Redesigning a minibinder for an AsnC family regulator

The target is an AsnC family transcriptional regulator from Actinomycetes.

Target sequence: MDSLDARILLALDDEPDATALALARRLGIARNTLSSRLQRMQQSGALREFTRRVDPALLGRGLVAFVSIAVSQTSTPRAVEILRSLPEVIEMHATTGEADLLVKVVARDTADLHRVTSRILSAPGVVRTSTAISLYEEMPLRIRALIEEAAKG

Starting binder, 72 residues: MEKVTSIELEKKEDYVILTLKSDNEELKIIAPPKFYEEFKKNFEEVEKELEKRGNDYKEYFILFADFALKLR

Computed backbone of the complex, before any changes:
């Protein structure tokens, strides 16, 4: 990742729908240079596939919680498979510490949240859960500040 | 019926935390320390409901989660 790659990423963040031609003109580079840099970043996995982020509240799920999950050592692959199948689980990470997985869950209301945590607990090998309700989103997912650092360096 | 095994309210300098536990689950509600008296009042109200509902973890979960949403 060099500073030109970072400047390309910033331009995409500013104008996600821009054509390659428009981006190249804004950056003062040849269109082939832009296309070559983007293709390399996409092929390496440095730039993930584009998708629009939908607010779960639009889908009636305005309640967000984080659930830490302890899984028996022989059941982790099966538990992960089951948890992937739950539409209410929108992020999942393997973690260190007392728990094995951390998931972000969305729900319609508090009774619905309990239903979701009960389904998680019922998955094969899940031993224990710990739920923390998200009161506010203090900051959304972001990466721009790190891209700005890379553009400077 | 999954039963409540403990309810703990802890006040620290920088936060207050309410923890509801059963054998296999817990719910944690963390807030700024200015909410401590509100947590105590809610805890007393929830204890009255517990006596009616036989320490049912599901009912406590919903009541404490509803309380957490009021903090928003």
């Amino acid at each position: 990742m060099d500073s030109l790659d970072a400047r390309i990423l910033l331009a995409l963040d500013d104008e996600p729908d821009a054509t390659a031609l428009a981006l190249a003109r804004r950056l003062g580079i040849a269109r082939n240079t832009l296309s070559s840099r983007l293709q390399r970043m996409q092929q390496s996995g440095a730039l993930r596939e584009f998708t629009r982020r939908v607010d779960p509240a639009l889908l009636g799920r305005g309640l967000v919680a984080f659930v830490s999950i302890a899984v028996s050592q022989t059941s982790t692959p099966r538990a992960v498979e089951i948890l992937r199948s739950l539409p209410e689980v929108i992020e999942m990470h393997a973690t260190t510490g007392e728990a094995d997985l951390l998931v972000k869950v969305v729900a319609r209301d508090t009774a619905d949240l309990h239903r979701v945590t009960s389904r998680i607990l019922s998955a094969p090998g899940v031993v224990r859960t710990s739920t923390a309700i998200s009161l506010y989103e203090e900051m959304p997912l972001r990466i721009r500040a790190l891209i700005e650092e890379a553009a400077k360096g | 019926m999954e039963k409540v095994t403990s309810i703990e309210l802890e006040k620290k300098e920088d936060y207050v935390i309410l923890t509801l536990k059963s054998d296999n689950e817990e719910l944690k509600i963390i807030a700024p320390p200015k909410f401590y008296e509100e947590f105590k009042k809610n805890f007393e109200e929830v204890e009255k409901e517990l006596e009616k509902r036989g320490n049912d973890y599901k009912e406590y979960f919903i009541l404490f989660a509803d309380f957490a949403l009021k903090l928003r």

All structures and binding outcomes here are computed predictions, not measurements.

The first trial is Ala68→Gly/Leu69→Glu/Arg72→Glu, which is predicted to decrease the binder's affinity sharply. Leu69, on the binder's second helix, originally rests against the target's Leu63 and Thr110, but glutamate keeps only Leu63. Position 72 lets go of target Leu135 and Tyr136, and position 68 loses its faint contact with target Ile133. Added charge beside nonpolar residues and a helix-weakening glycine are both plausible costs, though the trial cannot separate them.

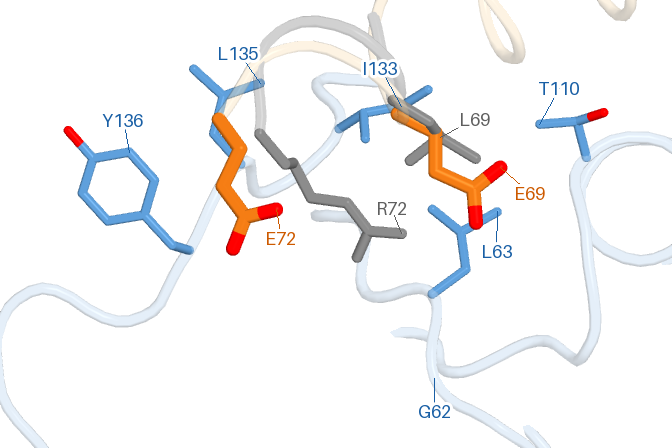
Leu69→Glu and Arg72→Glu near target Leu63, Thr110, Leu135 and Tyr136, with old side chains in gray, new ones in orange and target residues in blue. Only one of the repeated predictions is pictured each time, with dashes for its possible hydrogen bonds; the description keeps to bonds found in a majority of the models.

Modeling suggests that, upon Leu27→Ile/Ile62→Glu/Leu69→Phe, the binder loses a great deal of affinity. On its third strand, Ile27 meets target Thr131 and Ile133 just as leucine does. On the second helix, however, positions 62 and 69 both lose target Thr110, and the unchanged Asp66 stops packing against it. Ala68 and Arg72 gain contacts with target Ile133 and Gly62, respectively, but these apparently cannot make up for the looser fit around Thr110.

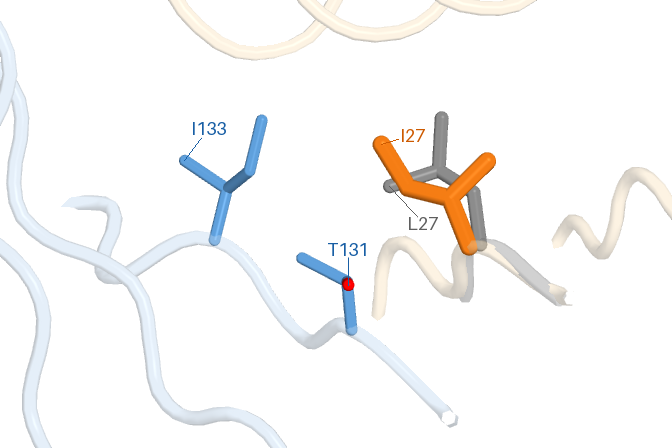
Leu27→Ile with target Thr131 and Ile133.

For Lys28→Ser, the predicted change in binding is negligible. This strand residue hydrogen-bonds to target Thr131, backbone to backbone, as paired strands do in a β-sheet. Serine makes that bond too, so the lysine side chain seems dispensable. The starting design remains the parent sequence, the best so far and the base for the next trial.

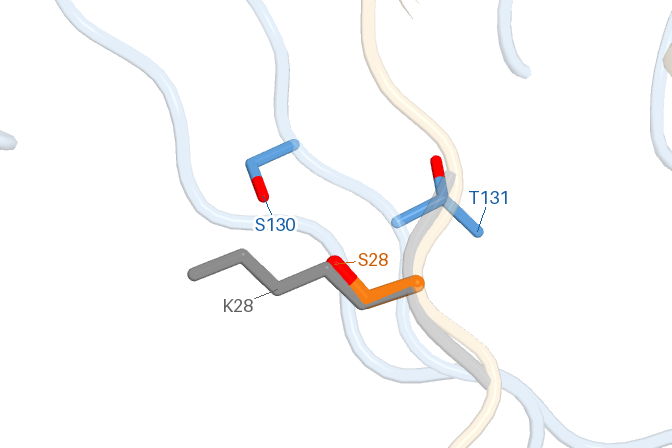
Lys28→Ser with target Ser130 and Thr131.

Within the binder, the Ile62→Ala substitution is predicted to decrease affinity. Isoleucine reaches from the second helix to cover target Thr110 and Ala111, whereas alanine only grazes Thr110. Alanine suits helices well, so the likely cost is the lost nonpolar packing.

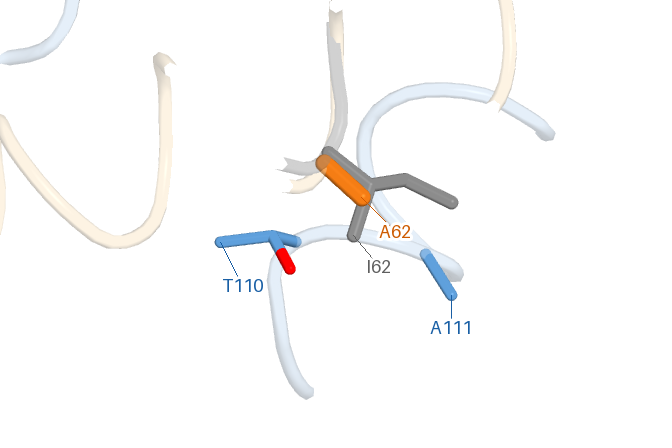
Ile62→Ala with target Thr110 and Ala111.

Modeling suggests that, upon Lys28→Trp, the binder retains about the same affinity. The backbone bond to target Thr131 persists, and tryptophan adds a hydrogen bond to Ser130 and packing against Ala132. The binder's Glu2 also comes to rest on target Leu121. Extra contacts, then, need not improve a design.

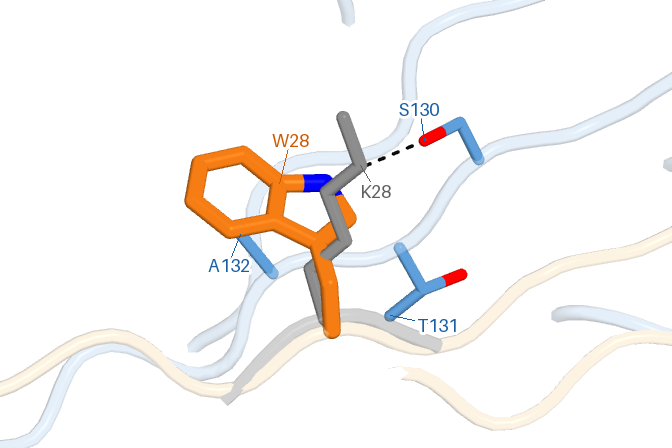
Lys28→Trp with target Ser130, Thr131 and Ala132.

The predicted change in binding for Glu26→Ala/Lys58→Gln/Ala65→Tyr is a large decrease. In the parent sequence, Glu26 pairs with the backbone of target Thr129 and Thr131 and hydrogen-bonds to Ser130, while Lys58 lies against target His114 and Ala65 against Thr110. The variant cannot be placed on the target with confidence, so there are no new contacts to read. Tyrosine may be too bulky for the spot alanine fills, but any of the substitutions could be responsible.

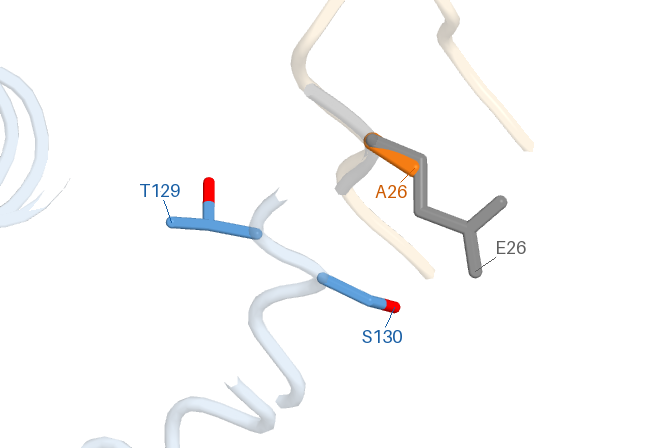
Glu26→Ala with target Thr129 and Ser130.

Within the binder, Ala68→Asp is expected to weaken binding greatly. Alanine only brushes target Ile133 and Leu135, and aspartate keeps just the light touch on Leu135. The effect also spreads along the helix, where Ile62 and Leu69 lose their packing on target Thr110. Aspartate is a poor helix former and puts a charge beside nonpolar side chains, either of which could unsettle the helix.

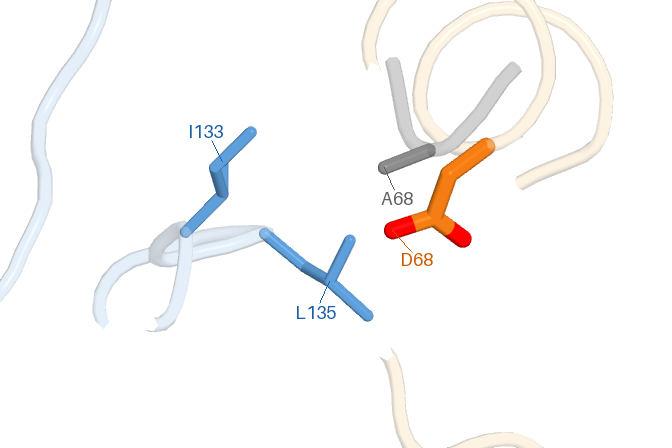
Ala68→Asp with target Ile133 and Leu135.

Modeling suggests that, upon Glu26→Gln, the binder keeps roughly its affinity. Glutamine preserves the backbone bonds to target Thr129 and Thr131, as well as the hydrogen bond and packing with Ser130. The two side chains are alike in shape, so the negative charge appears unnecessary.

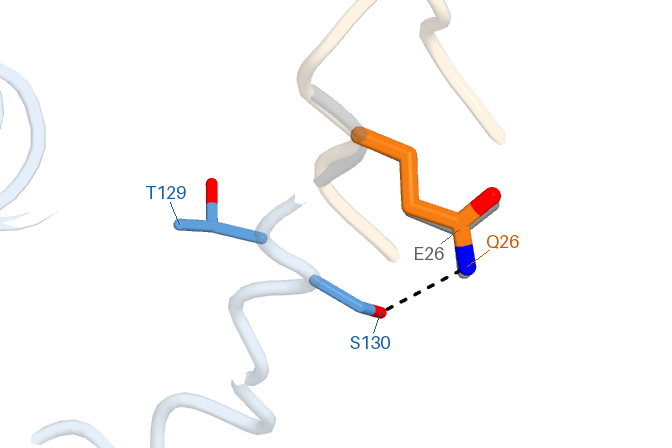
Glu26→Gln with target Thr129 and Ser130.

For Glu25→Ser, the predicted change in binding is an increase. Glutamate, on the third strand, presses against target Leu121, while serine only skims Leu121 and Thr129. Next door, the binder's Asn24 gains a hydrogen bond to the backbone of target Val127. Removing a long, charged side chain from beside a leucine may let the neighboring loop settle closer. This variant becomes the parent sequence.

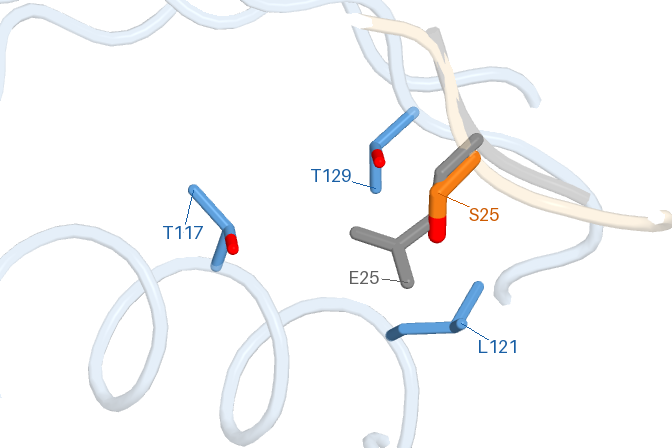
Glu25→Ser with target Thr117, Leu121 and Thr129.

Within the binder, Asn24→Trp/Tyr57→His/Lys58→Ser is predicted to decrease affinity steeply. Trp24 still lies on target Leu121 and pairs with the Thr129 backbone, but the newly gained bond to Val127 is gone. On the second helix, position 57 trades packing against target His114 for a hydrogen bond to it, and Ser58 stays in contact with that histidine. The lost bond and the smaller side chains around His114 could each contribute.

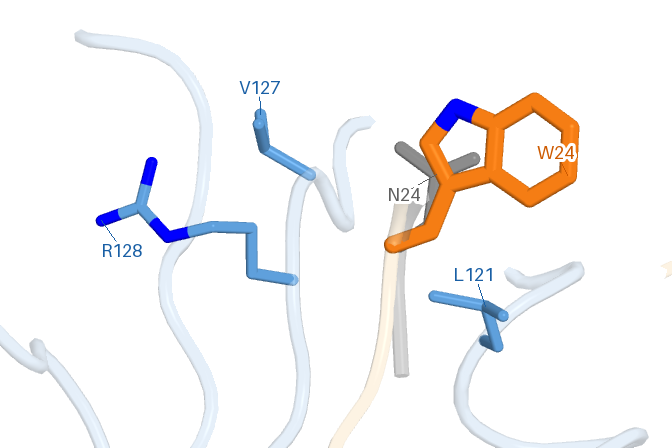
Asn24→Trp with target Leu121, Val127 and Arg128.

Modeling suggests that, upon Lys58→Phe, the binder loses affinity. Phenylalanine keeps lysine's contact with target His114 and adds one with Ala111, so the contacts do not explain the loss. A flexible, charged side chain may simply suit this spot better than a rigid ring.

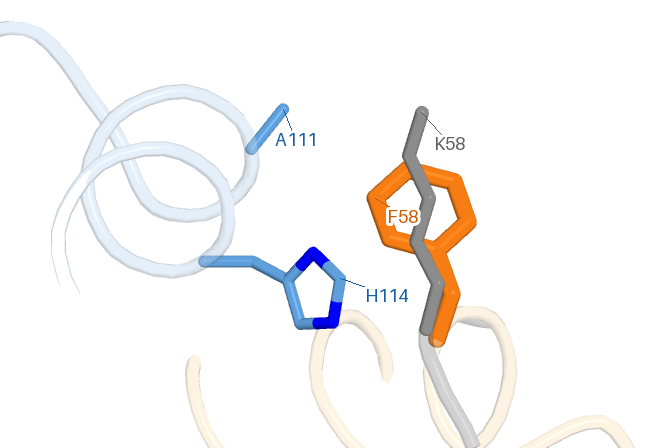
Lys58→Phe with target Ala111 and His114.

The predicted change in binding for Glu49→Leu/Leu50→Ile/Leu63→Lys is an increase. Binder positions 49 and 50 lie on the first helix and 63 on the second, and none touches the target consistently, before or after. The gain may come through the binder's own fold, but the contacts offer no explanation, and no single substitution can take the credit. All three join Ser25 in the parent sequence.

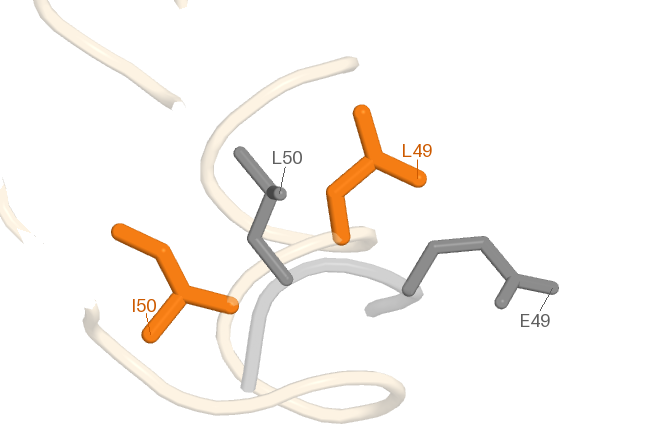
Glu49→Leu and Leu50→Ile, with no target residue close enough to be drawn.

Within the binder, Lys28→Val is predicted to leave affinity essentially unaltered. Like serine and tryptophan before it, valine maintains the backbone bond to target Thr131. Its natural preference for strands brings no evident benefit, and Lys28 stays.

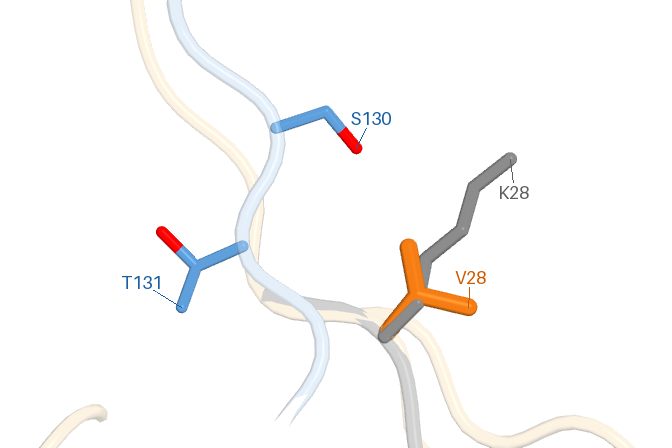
Lys28→Val with target Ser130 and Thr131.

Modeling suggests that, upon Met1→Ser, the binder holds on to its affinity. Neither residue makes lasting contact with the target from this loop at the start of the chain, so there is little to gain or lose.

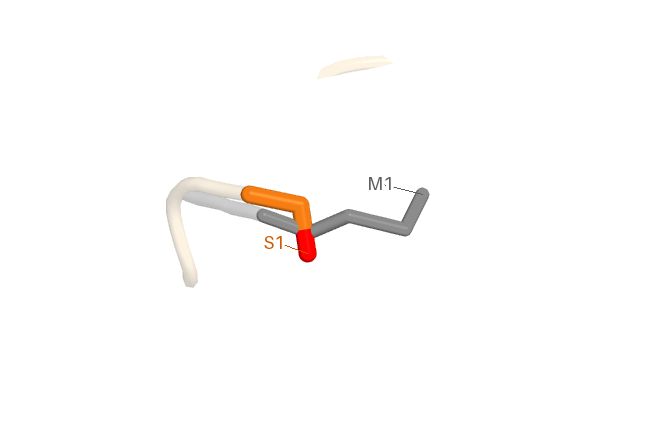
Met1→Ser, with no target residue close enough to be drawn.

For Lys28→Val/Lys52→Glu/Asp66→Glu, the predicted change in binding is minimal. Val28 again keeps the backbone bond to target Thr131, and the charge reversal at position 52, on the first helix, lies outside the interface. Glu66 both hydrogen-bonds to and packs against target Thr110, as aspartate does, which suggests room for the longer acid. The parent sequence stands.

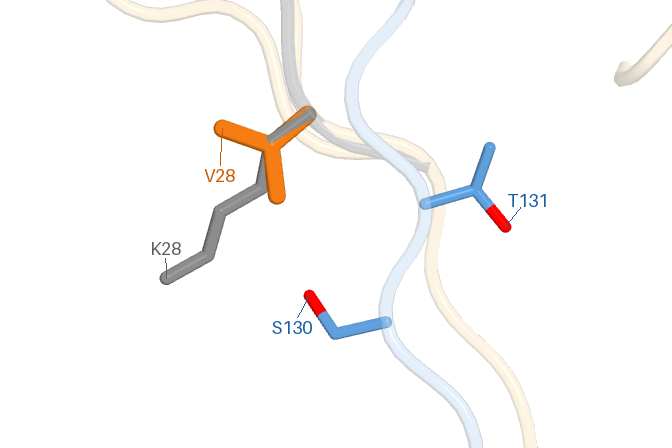
Lys28→Val with target Ser130 and Thr131.

Within the binder, Phe64→Thr is not expected to alter affinity appreciably. Although position 64 belongs to the helix that meets the target, neither side chain engages the target steadily, which may be why the large change in size is tolerated.

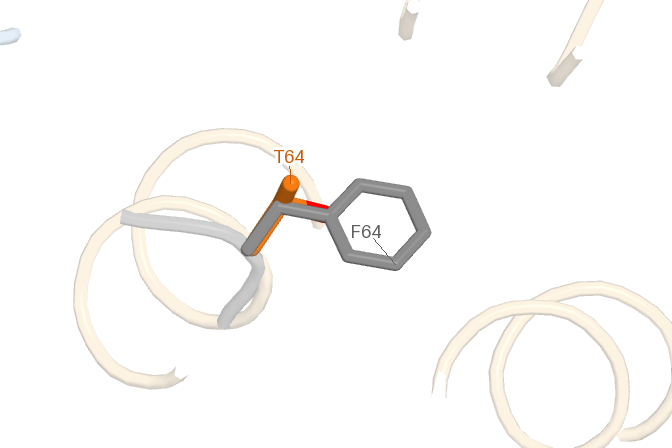
Phe64→Thr, with no target residue close enough to be drawn.

The best design overall carries Glu25→Ser/Glu49→Leu/Leu50→Ile/Leu63→Lys. It is predicted to bind better than the starting design, with a confidently modeled interface.

Final binder: MEKVTSIELEKKEDYVILTLKSDNSELKIIAPPKFYEEFKKNFEEVEKLIEKRGNDYKEYFIKFADFALKLR

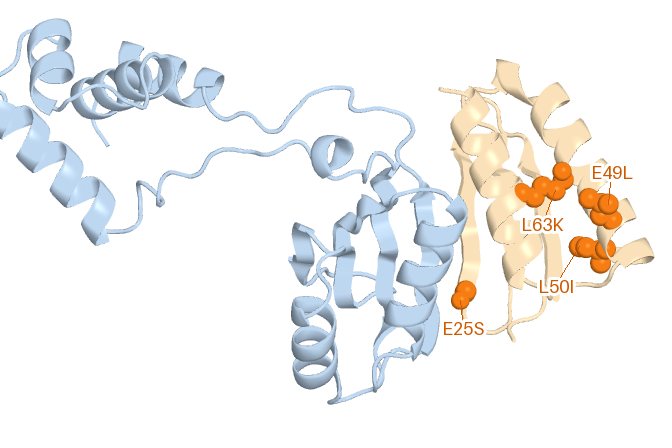
The whole final complex, with the target in pale blue, the binder in pale orange and the side chains that differ from the start as orange spheres.

For this target, the predictions favor a binder that pairs a strand with Thr129 through Thr131, using the backbone of its positions 24, 26 and 28. Position 28 accepts varied side chains, and 26 works with glutamate or glutamine next to target Ser130. Leu27 supplies nonpolar packing on target Thr131 and Ile133. A small serine is preferred over glutamate at 25, alongside an asparagine at 24 that can reach the backbone of target Val127.

The predictions also favor a helix seated closely around target Thr110, with a sizable nonpolar side chain such as isoleucine at 62, alanine at 65 and 68, an acid at 66 and leucine at 69. Nearby, the binder's Tyr57, Lys58 and Phe61 surround target His114, and Arg72 rests on target Leu135. The clearest things to avoid are aspartate at 68, shrinking 62 to alanine and phenylalanine at 58. Glutamate at 62 or 69, tyrosine at 65 and tryptophan at 24 also deserve caution, though they appear only in combinations predicted to bind much more weakly.